Scientist: The target is a Nudix hydrolase domain-containing protein from Bacilli, possibly just one domain of it: MYTYQDSLGNAVSIQFNATKEADDVLVIARFHDAWLFTSHKTRGIEFPGGKGERKETNEDTARRETMEETGAKLDKLHRIAQYEVKTAERIFSKRVFFANVMGFVNQVDYMETHGPILIAGDLRDIVKAESFSFFMRDEGMQVVIQEVMHQMQINNWR

The starting design is an 86-residue minibinder: MERKYYIAIYEDEEGELLVVMADSEEALEGFRKVVRESNAKGEDPMILRKLYELTEEQEEELVAIQAKEQNPYSQENDFKELPVNN

Predicted structure:
Amino acid sequence: MYTYQDSLGNAVSIQFNATKEADDVLVIARFHDAWLFTSHKTRGIEFPGGKGERKETNEDTARRETMEETGAKLDKLHRIAQYEVKTAERIFSKRVFFANVMGFVNQVDYMETHGPILIAGDLRDIVKAESFSFFMRDEGMQVVIQEVMHQMQINNWR
Amino acid sequence: MERKYYIAIYEDEEGELLVVMADSEEALEGFRKVVRESNAKGEDPMILRKLYELTEEQEEELVAIQAKEQNPYSQENDFKELPVNN
Repeated sequence: MYTYQDSLGNAVSIQFNATKEADDVLVIARFHDAWLFTSHKTRGIEFPGGKGERKETNEDTARRETMEETGAKLDKLHRIAQYEVKTAERIFSKRVFFANVMGFVNQVDYMETHGPILIAGDLRDIVKAESFSFFMRDEGMQVVIQEVMHQMQINNWR
Repeated sequence: MERKYYIAIYEDEEGELLVVMADSEEALEGFRKVVRESNAKGEDPMILRKLYELTEEQEEELVAIQAKEQNPYSQENDFKELPVNN
């Protein structure tokens, strides 16, 4: 377990073996050697994700949100980590998955949502750019990305 | 020395465009190699159509407006176009 205080003063914990369903999901997805992002209207560029809907598993949510936001079809979802964030107002959890992208479904209209944003390079450096959301630039994201890189290496995920 | 960035525009079998950004020449070549290997297997081939080199300033400007535009890589850009070799 990794614990820290974020720059807004929130208490954060990250667990790598959590099995309990989370409130939200986040998907770290890879298409060949590129990483998949989307653009959020107010938060900036970030990994696809969102809040679970009634009767969804975290895997259901991950596939639905990724498809809606980017058109990406995901292969197997691998559990990487789970955040718990304690703010002054509430406590919420977020499940992080890794997946390979199998391909994209073309979406004709991206007015309020943007299509896929694919970036090749070192993920640890990519997410630090100013245009990325607070959550992407945060200390905890670096810990999660390192775990993704470790798991990819030891499991030979392509 | 100024860091360079790259944009590769690929077209899939259905004619849809995928835009890939790369933060170094090494990252670009790595992605191109993986695509060539995937194409050789015959599933969902992708063809590199356009390749651009960006200055750091151009990359920062592009990323800042990307959230607002569906196709920021249209013909209005001033990017240095590089030769394509599939």

Where does it sit?

Colleague: Its second strand pairs with the target backbone at Leu118 and Ala120. Its first helix lies against target His32, Asp33 and Ala34, and its second reaches His114 and Ile117. Every structure and effect on binding here is computed, not measured.

Scientist: Each trial is compared with the parent, the best design so far. First come Ala27Thr and Lys68Ile. In the first helix, Ala27 rests on target Ala120; in the second, Lys68 grazes target His114. True or false: the pair costs some binding.

Colleague: True, predicted binding falls. Thr27 still meets Ala120, Ile68 makes no lasting contact, and binder Asp23 loses its backbone hydrogen bond to Ala120. Branched threonine may fit less neatly, but either mutation could be responsible.

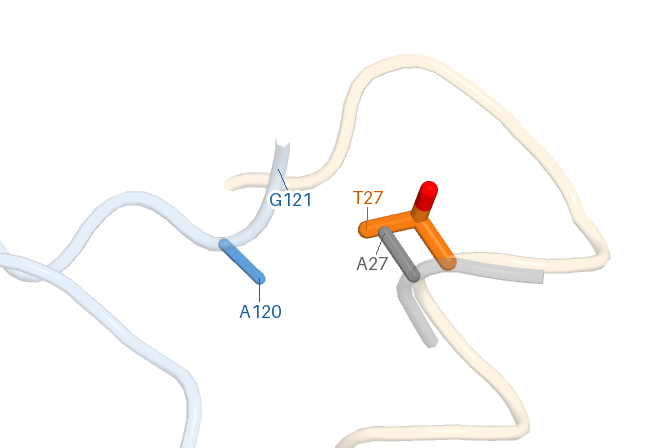
Ala27Thr, with the old side chain in gray, the new one in orange, and target Ala120 and Gly121 in blue. The close-ups each come from a single predicted structure, whose polar contacts are dashed; the description keeps to bonds found in a majority of the models.

Scientist: Binder Phe31, in the first helix, lies against target His32, Asp33 and Ala34. If I drop Phe31Trp from the panel, do I miss a better binder?

Colleague: No, drop it; predicted binding declines sharply. The variant has no reliable placement on the target. Tryptophan's double ring is plausibly too bulky for this spot.

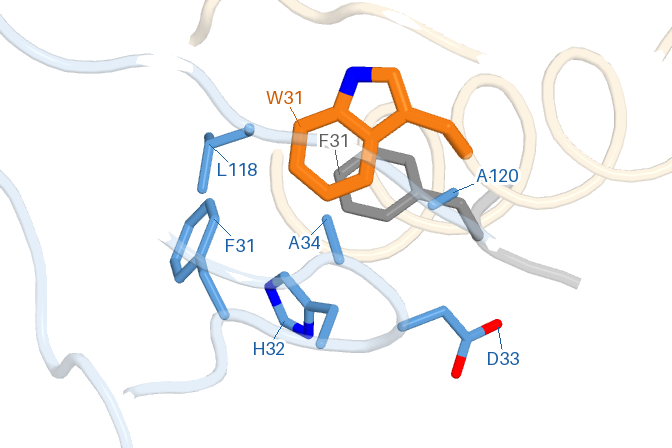
Binder Phe31Trp with target Phe31, His32, Asp33 and Ala34.

Scientist: Does Phe31Ile, replacing the same ring, make a better or a worse binder?

Colleague: A far worse one, by prediction, again with no dependable bound arrangement. Isoleucine is hydrophobic too, but it is shorter and branches near the backbone, so shape and reach probably matter.

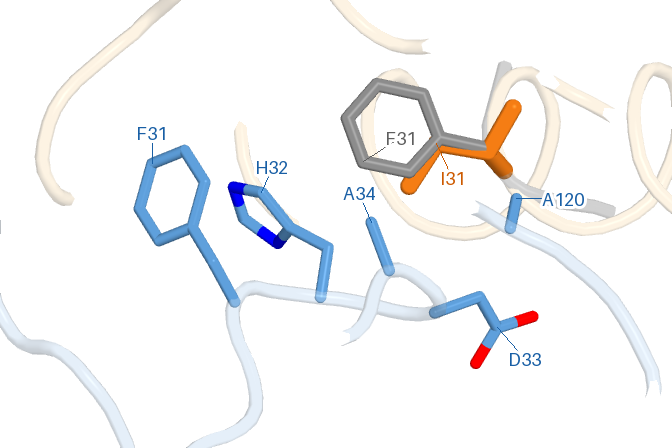
Binder Phe31Ile with target Phe31, His32, Asp33 and Ala34.

Scientist: Ala67, in the second helix, has a backbone hydrogen bond to target His114. Would Ala67Tyr compromise the binder's hold?

Colleague: Unlikely; the modelled hold stays about the same, and the parent stands. Tyr67 leans on target Gly44 instead, and the bond from binder Asp23 to target Ala120 disappears. The new packing may offset the losses.

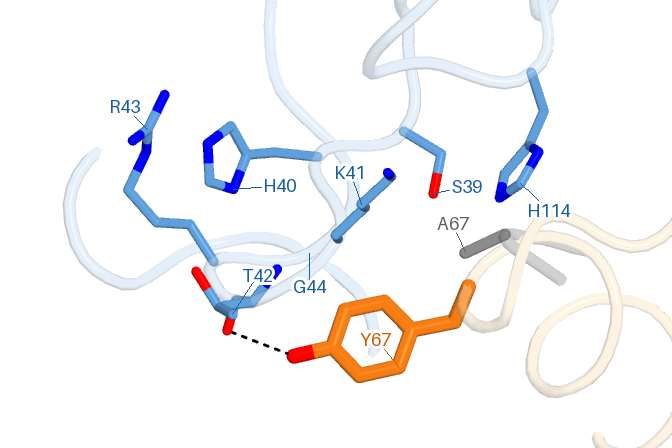
Ala67Tyr with target Ser39 through Gly44 and His114.

Scientist: Asp23, in a binder loop, bonds backbone to backbone with target Ala120, and first-helix Val35 touches target His32. Is Asp23Asn with Val35Arg a gain or a loss?

Colleague: A predicted loss. Asn23 keeps the backbone bond, Arg35 adds a hydrogen bond to His32, and binder Met21 meets target Ile119. However, binder Val34 leaves target Asp33, and binder Met46 leaves target Phe31. That lost packing may outweigh the additions, though the mutations can't be judged separately.

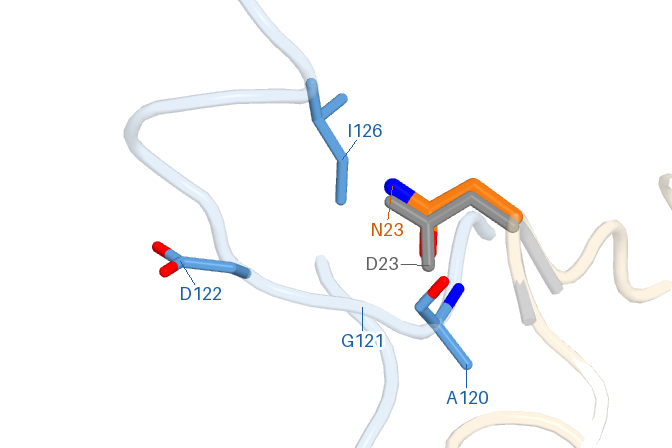
Asp23Asn with target Ala120, Gly121, Asp122 and Ile126.

Scientist: Ala22, on the pairing strand, brushes target Ala120, while second-helix Gln66 rests on target Ile117. True or false: Ala22Val with Gln66Tyr costs binding.

Colleague: True, and the predicted loss is large. No trustworthy complex emerges. Both side chains grow, so crowding at either position is possible.

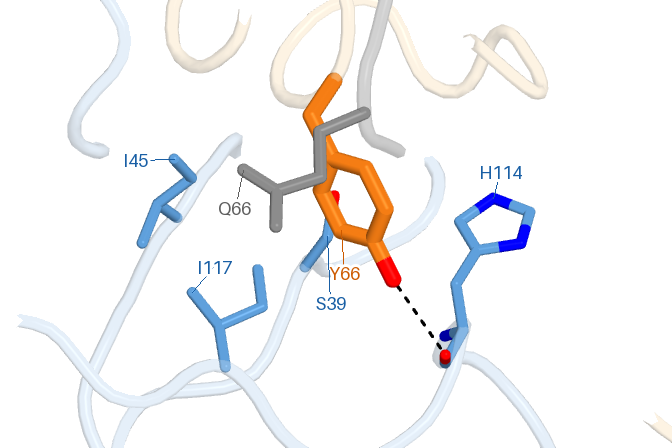
Gln66Tyr with target Ser39, Ile45, His114 and Ile117.

Scientist: I'm tempted to drop Ala67Glu, which replaces the alanine bonded to target His114. Would I miss a better binder?

Colleague: No, binding is expected to decline. Glu67 only skims target Ser39, Lys41, His114 and Ser131. Its hydrogen bond is gone, as is binder Asp23's to target Ala120. Tyrosine loses those too, so the difference may be a charge that finds no firm partner.

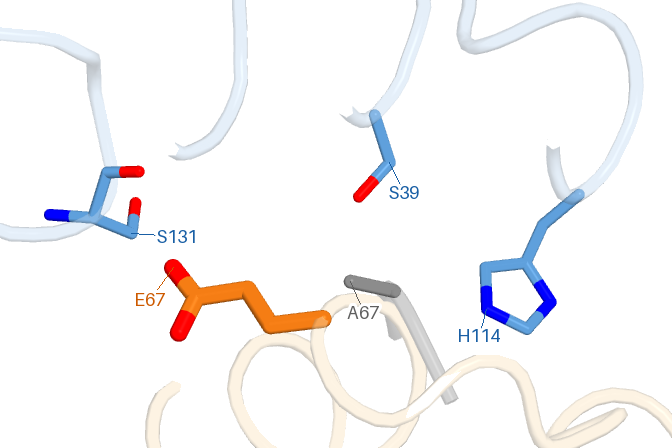
Ala67Glu with target Ser39, His114 and Ser131.

Scientist: On the pairing strand, Val20 contacts target Leu118, and Met21 bonds to the backbone of target Leu118 and Ala120. Do Val20Phe and Met21Trp together make the binder better or worse?

Colleague: Much worse in the prediction, with no convincing docked position. Two large rings may keep the strands too far apart to pair, although one might suffice.

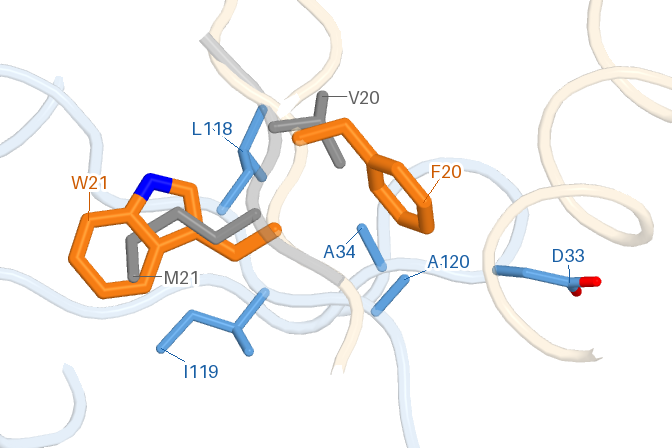
Val20Phe and Met21Trp laid onto the parent's pose, with target Asp33, Ala34, Leu118, Ile119 and Ala120.

Scientist: Val34, in the first helix, sits against target His32 and Asp33. Is Val34Lys likely to compromise the hold?

Colleague: Unlikely; the predicted hold tightens, and this becomes the parent. Lys34 keeps both contacts, despite the nearby positive charge of target Arg158. Binder Asp23 gains packing against target Gly121 and a hydrogen bond to the backbone of Asp122. Binder Gln70 reaches target His114, while binder Phe31 loses touch with Asp33. A polar residue may suit this charged edge, or favor the helix more than valine does.

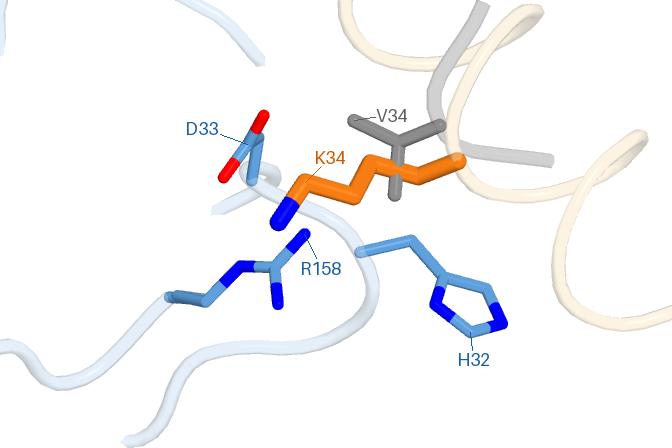
Val34Lys with target His32, Asp33 and Arg158.

Scientist: Glu59, in the second helix, has no persistent contact with the target. Is Glu59Phe a gain or a loss?

Colleague: A computed gain, so it joins Lys34 in the parent. Phe59 just grazes target Ile119. Binder Glu69 now hydrogen-bonds to the backbone of target Lys41 and lies against His114, which binder Gln70 leaves. A ring may suit the hydrophobic Ile119 better than a charge, but so light a contact hardly explains the result.

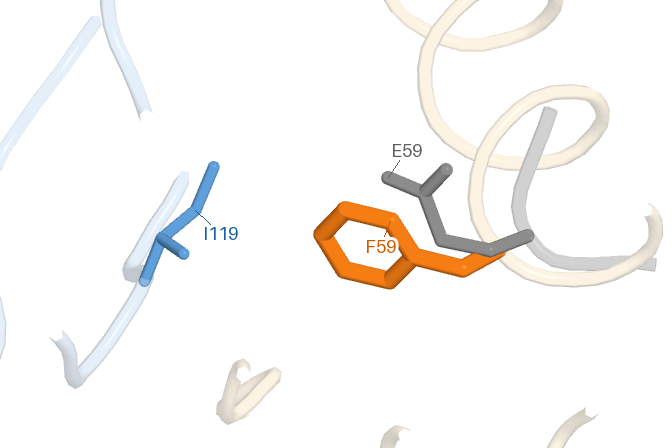
Glu59Phe with target Ile119.

Scientist: Second-strand Glu16 touches target Asn106, and binder Ala27 still rests on target Ala120. True or false: Glu16Tyr with Ala27Asn costs binding.

Colleague: True, modelled binding weakens. Both contacts persist, and Asn27 also meets target Gly121. Binder Glu69 loses its Lys41 bond and His114 packing, while binder Gln70 finds target Tyr110. Position 27 may prefer a small residue, though neither enlargement comes alone.

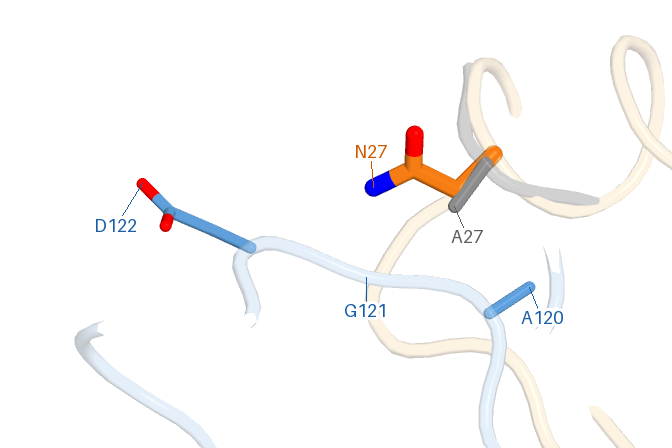
Ala27Asn with target Ala120, Gly121 and Asp122.

Scientist: Next are Met21Leu and Glu69Gly together. Met21 pairs with the target strand and touches its Ile119; Glu69, in a loop, bonds to target Lys41 and lies against it and His114. Would dropping this variant mean missing a better binder?

Colleague: Yes, keep it; it is predicted to bind better, and both mutations enter the parent. Leu21 preserves the backbone bonds and the Ile119 contact. Gly69 only brushes target Ser39 and His114, and binder Gln66 loses a backbone bond to Ser39. These contacts don't explain the gain, and neither mutation can take sole credit.

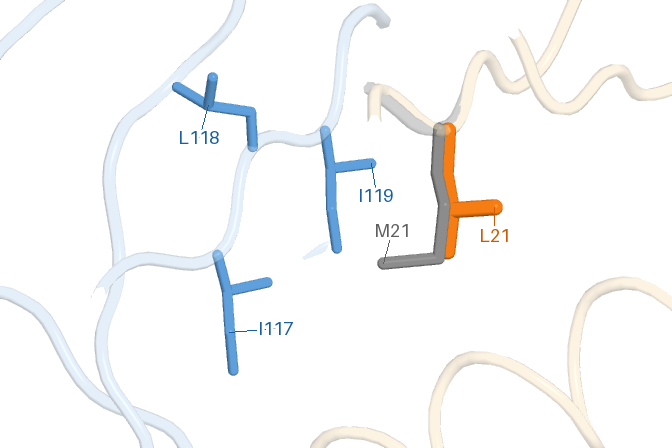
Met21Leu with target Ile117, Leu118 and Ile119.

Scientist: In this parent, Lys34 touches target His32 and forms a salt bridge with Asp33, near Arg158. Does Lys34Asp give a better or a worse binder?

Colleague: Neither; predicted binding is comparable, so lysine stays. Asp34 keeps the His32 contact but loses the bridge and sits near Asp33's like charge. That suggests the bridge is not what makes lysine useful.

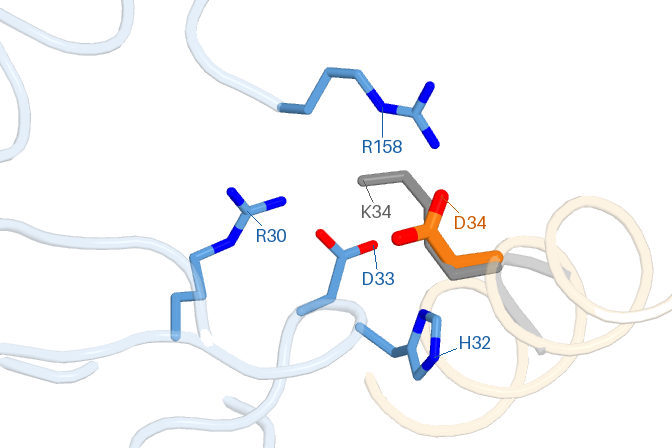
Lys34Asp with target Arg30, His32, Asp33 and Arg158.

Scientist: Binder Phe31 now nestles against the target's own Phe31, His32 and Ala34. Would Phe31Met compromise the hold?

Colleague: Unlikely; the computed hold is much the same, and phenylalanine remains. Met31 contacts target His32, Asp33 and Ala34. Binder Lys34 loses its packing against Asp33, and binder Ala67 a backbone bond to target Ser39. Flexible, unbranched methionine may adapt where tryptophan and isoleucine cannot, though those trials have a different parent.

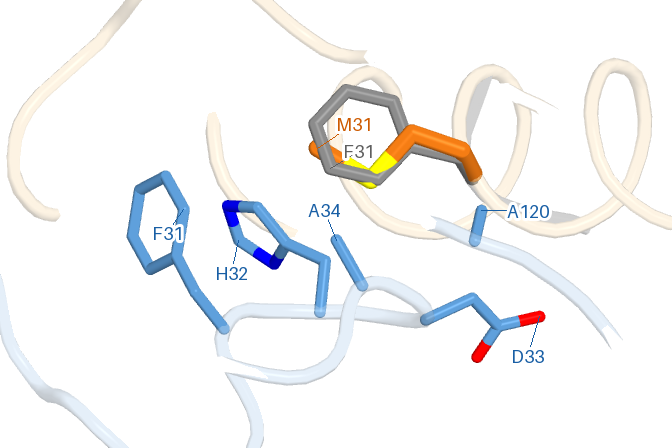
Binder Phe31Met with target Phe31, His32, Asp33 and Ala34.

Scientist: Back to binder Lys34, beside target His32 and bridged to Asp33. Is Lys34Arg a gain or a loss?

Colleague: Seemingly a wash in the prediction, leaving the parent unchanged. Arg34 keeps those interactions and also lies against target Arg158, a like charge. With lysine, aspartate and arginine comparable, the sign of the charge appears unimportant.

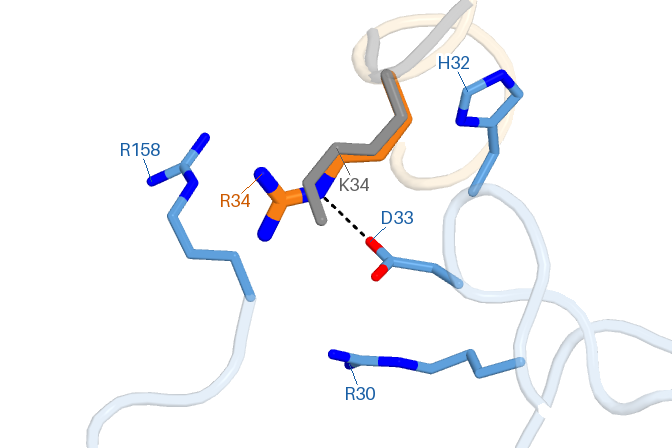
Lys34Arg with target Arg30, His32, Asp33 and Arg158.

Scientist: First-helix Gly30 skims target His32 and Asp33, and Met46, in a binder loop, touches target Phe31. True or false: Gly30Gln with Met46Val costs binding.

Colleague: False; predicted binding is retained, though neither is carried forward. Gln30 grazes Asp33, Val46 has no stable contact, and binder Ala67 loses its bond to target Ser39. The Met46 contact looks dispensable, unless glutamine compensates.

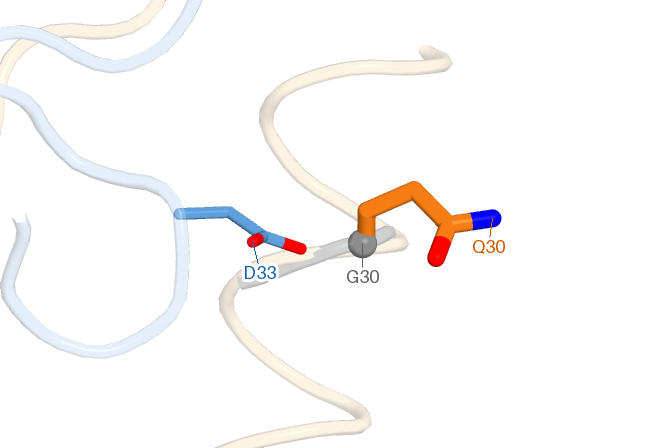
Gly30Gln with target Asp33.

Scientist: Gly30Arg replaces that same lightly touching glycine, and comes with Ala67Ser. Ala67 bonds through its backbone to target Ser39 and rests on Ile45. Would I miss a better binder by dropping the pair?

Colleague: No, it is expected to bind about the same, so the parent stands. Arg30 remains at the fringe of target His32 and Asp33, and Ser67 keeps alanine's contacts, probably because it is nearly as small. Binder Lys34 loses its salt bridge, again without evident cost.

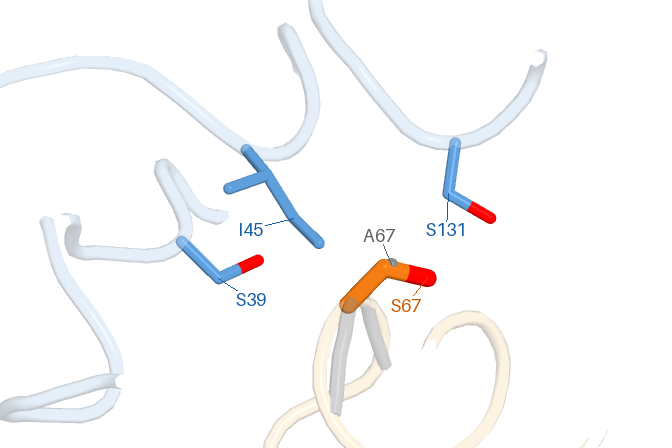
Ala67Ser with target Ser39, Ile45 and Ser131.

Scientist: Binder Glu16 still lies against target Asn106. Does Glu16Asn make the binder better or worse?

Colleague: Neither; modelled binding stays comparable, and Glu16 is kept. Asn16 holds the contact and adds a hydrogen bond to Asn106, while binder Ala67 loses its bond to target Ser39. The changes may cancel, or both may matter little.

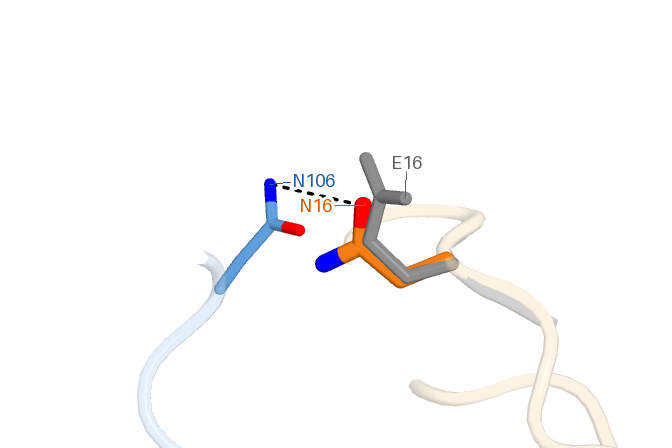
Glu16Asn with target Asn106.

Scientist: Which design is best overall?

Colleague: The one carrying Met21Leu, Val34Lys, Glu59Phe and Glu69Gly. It is predicted to bind far better than the start, with a confidently modelled interface.

Its sequence is: MERKYYIAIYEDEEGELLVVLADSEEALEGFRKKVRESNAKGEDPMILRKLYELTEEQFEELVAIQAKGQNPYSQENDFKELPVNN

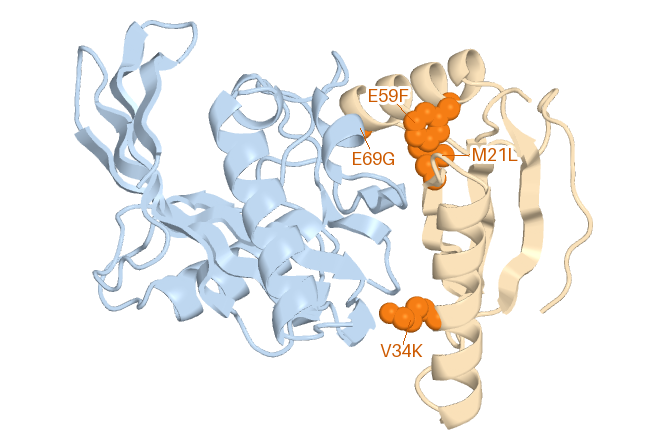
The final complex, with the target in pale blue, the binder in pale orange, and side chains that differ from the start as orange spheres.

Scientist: What does this target want from a binder?

Colleague: The predictions favor a strand that pairs with target Leu118 and Ala120 and carries moderately sized hydrophobic side chains. Binder Leu18 covers target Phe31, Phe104 and Leu118, binder Val20 also meets Leu118, and binder Leu21 meets target Ile119. Just beyond, binder Asp23 engages target Ala120 through Asp122.

In the first helix, they favor phenylalanine or methionine at 31, probably a small residue at 27, and a polar residue of either charge at 34. Binder Val35 rests on target His32, and binder Glu37 forms a salt bridge with target Arg158. In the second helix, phenylalanine is preferred to glutamate at 59, Gln66 lies against target Ile117, and alanine or serine at 67 fits beside target Ser39 and Ile45.

They disfavor tryptophan or isoleucine at binder position 31 and glutamate at 67. Added bulk at 20 through 22 or at 66 also looks risky, as does Asp23Asn with Val35Arg, though that evidence comes from paired mutations. Overall, predicted binding seems to depend more on side chains that fit than on any single added hydrogen bond or salt bridge.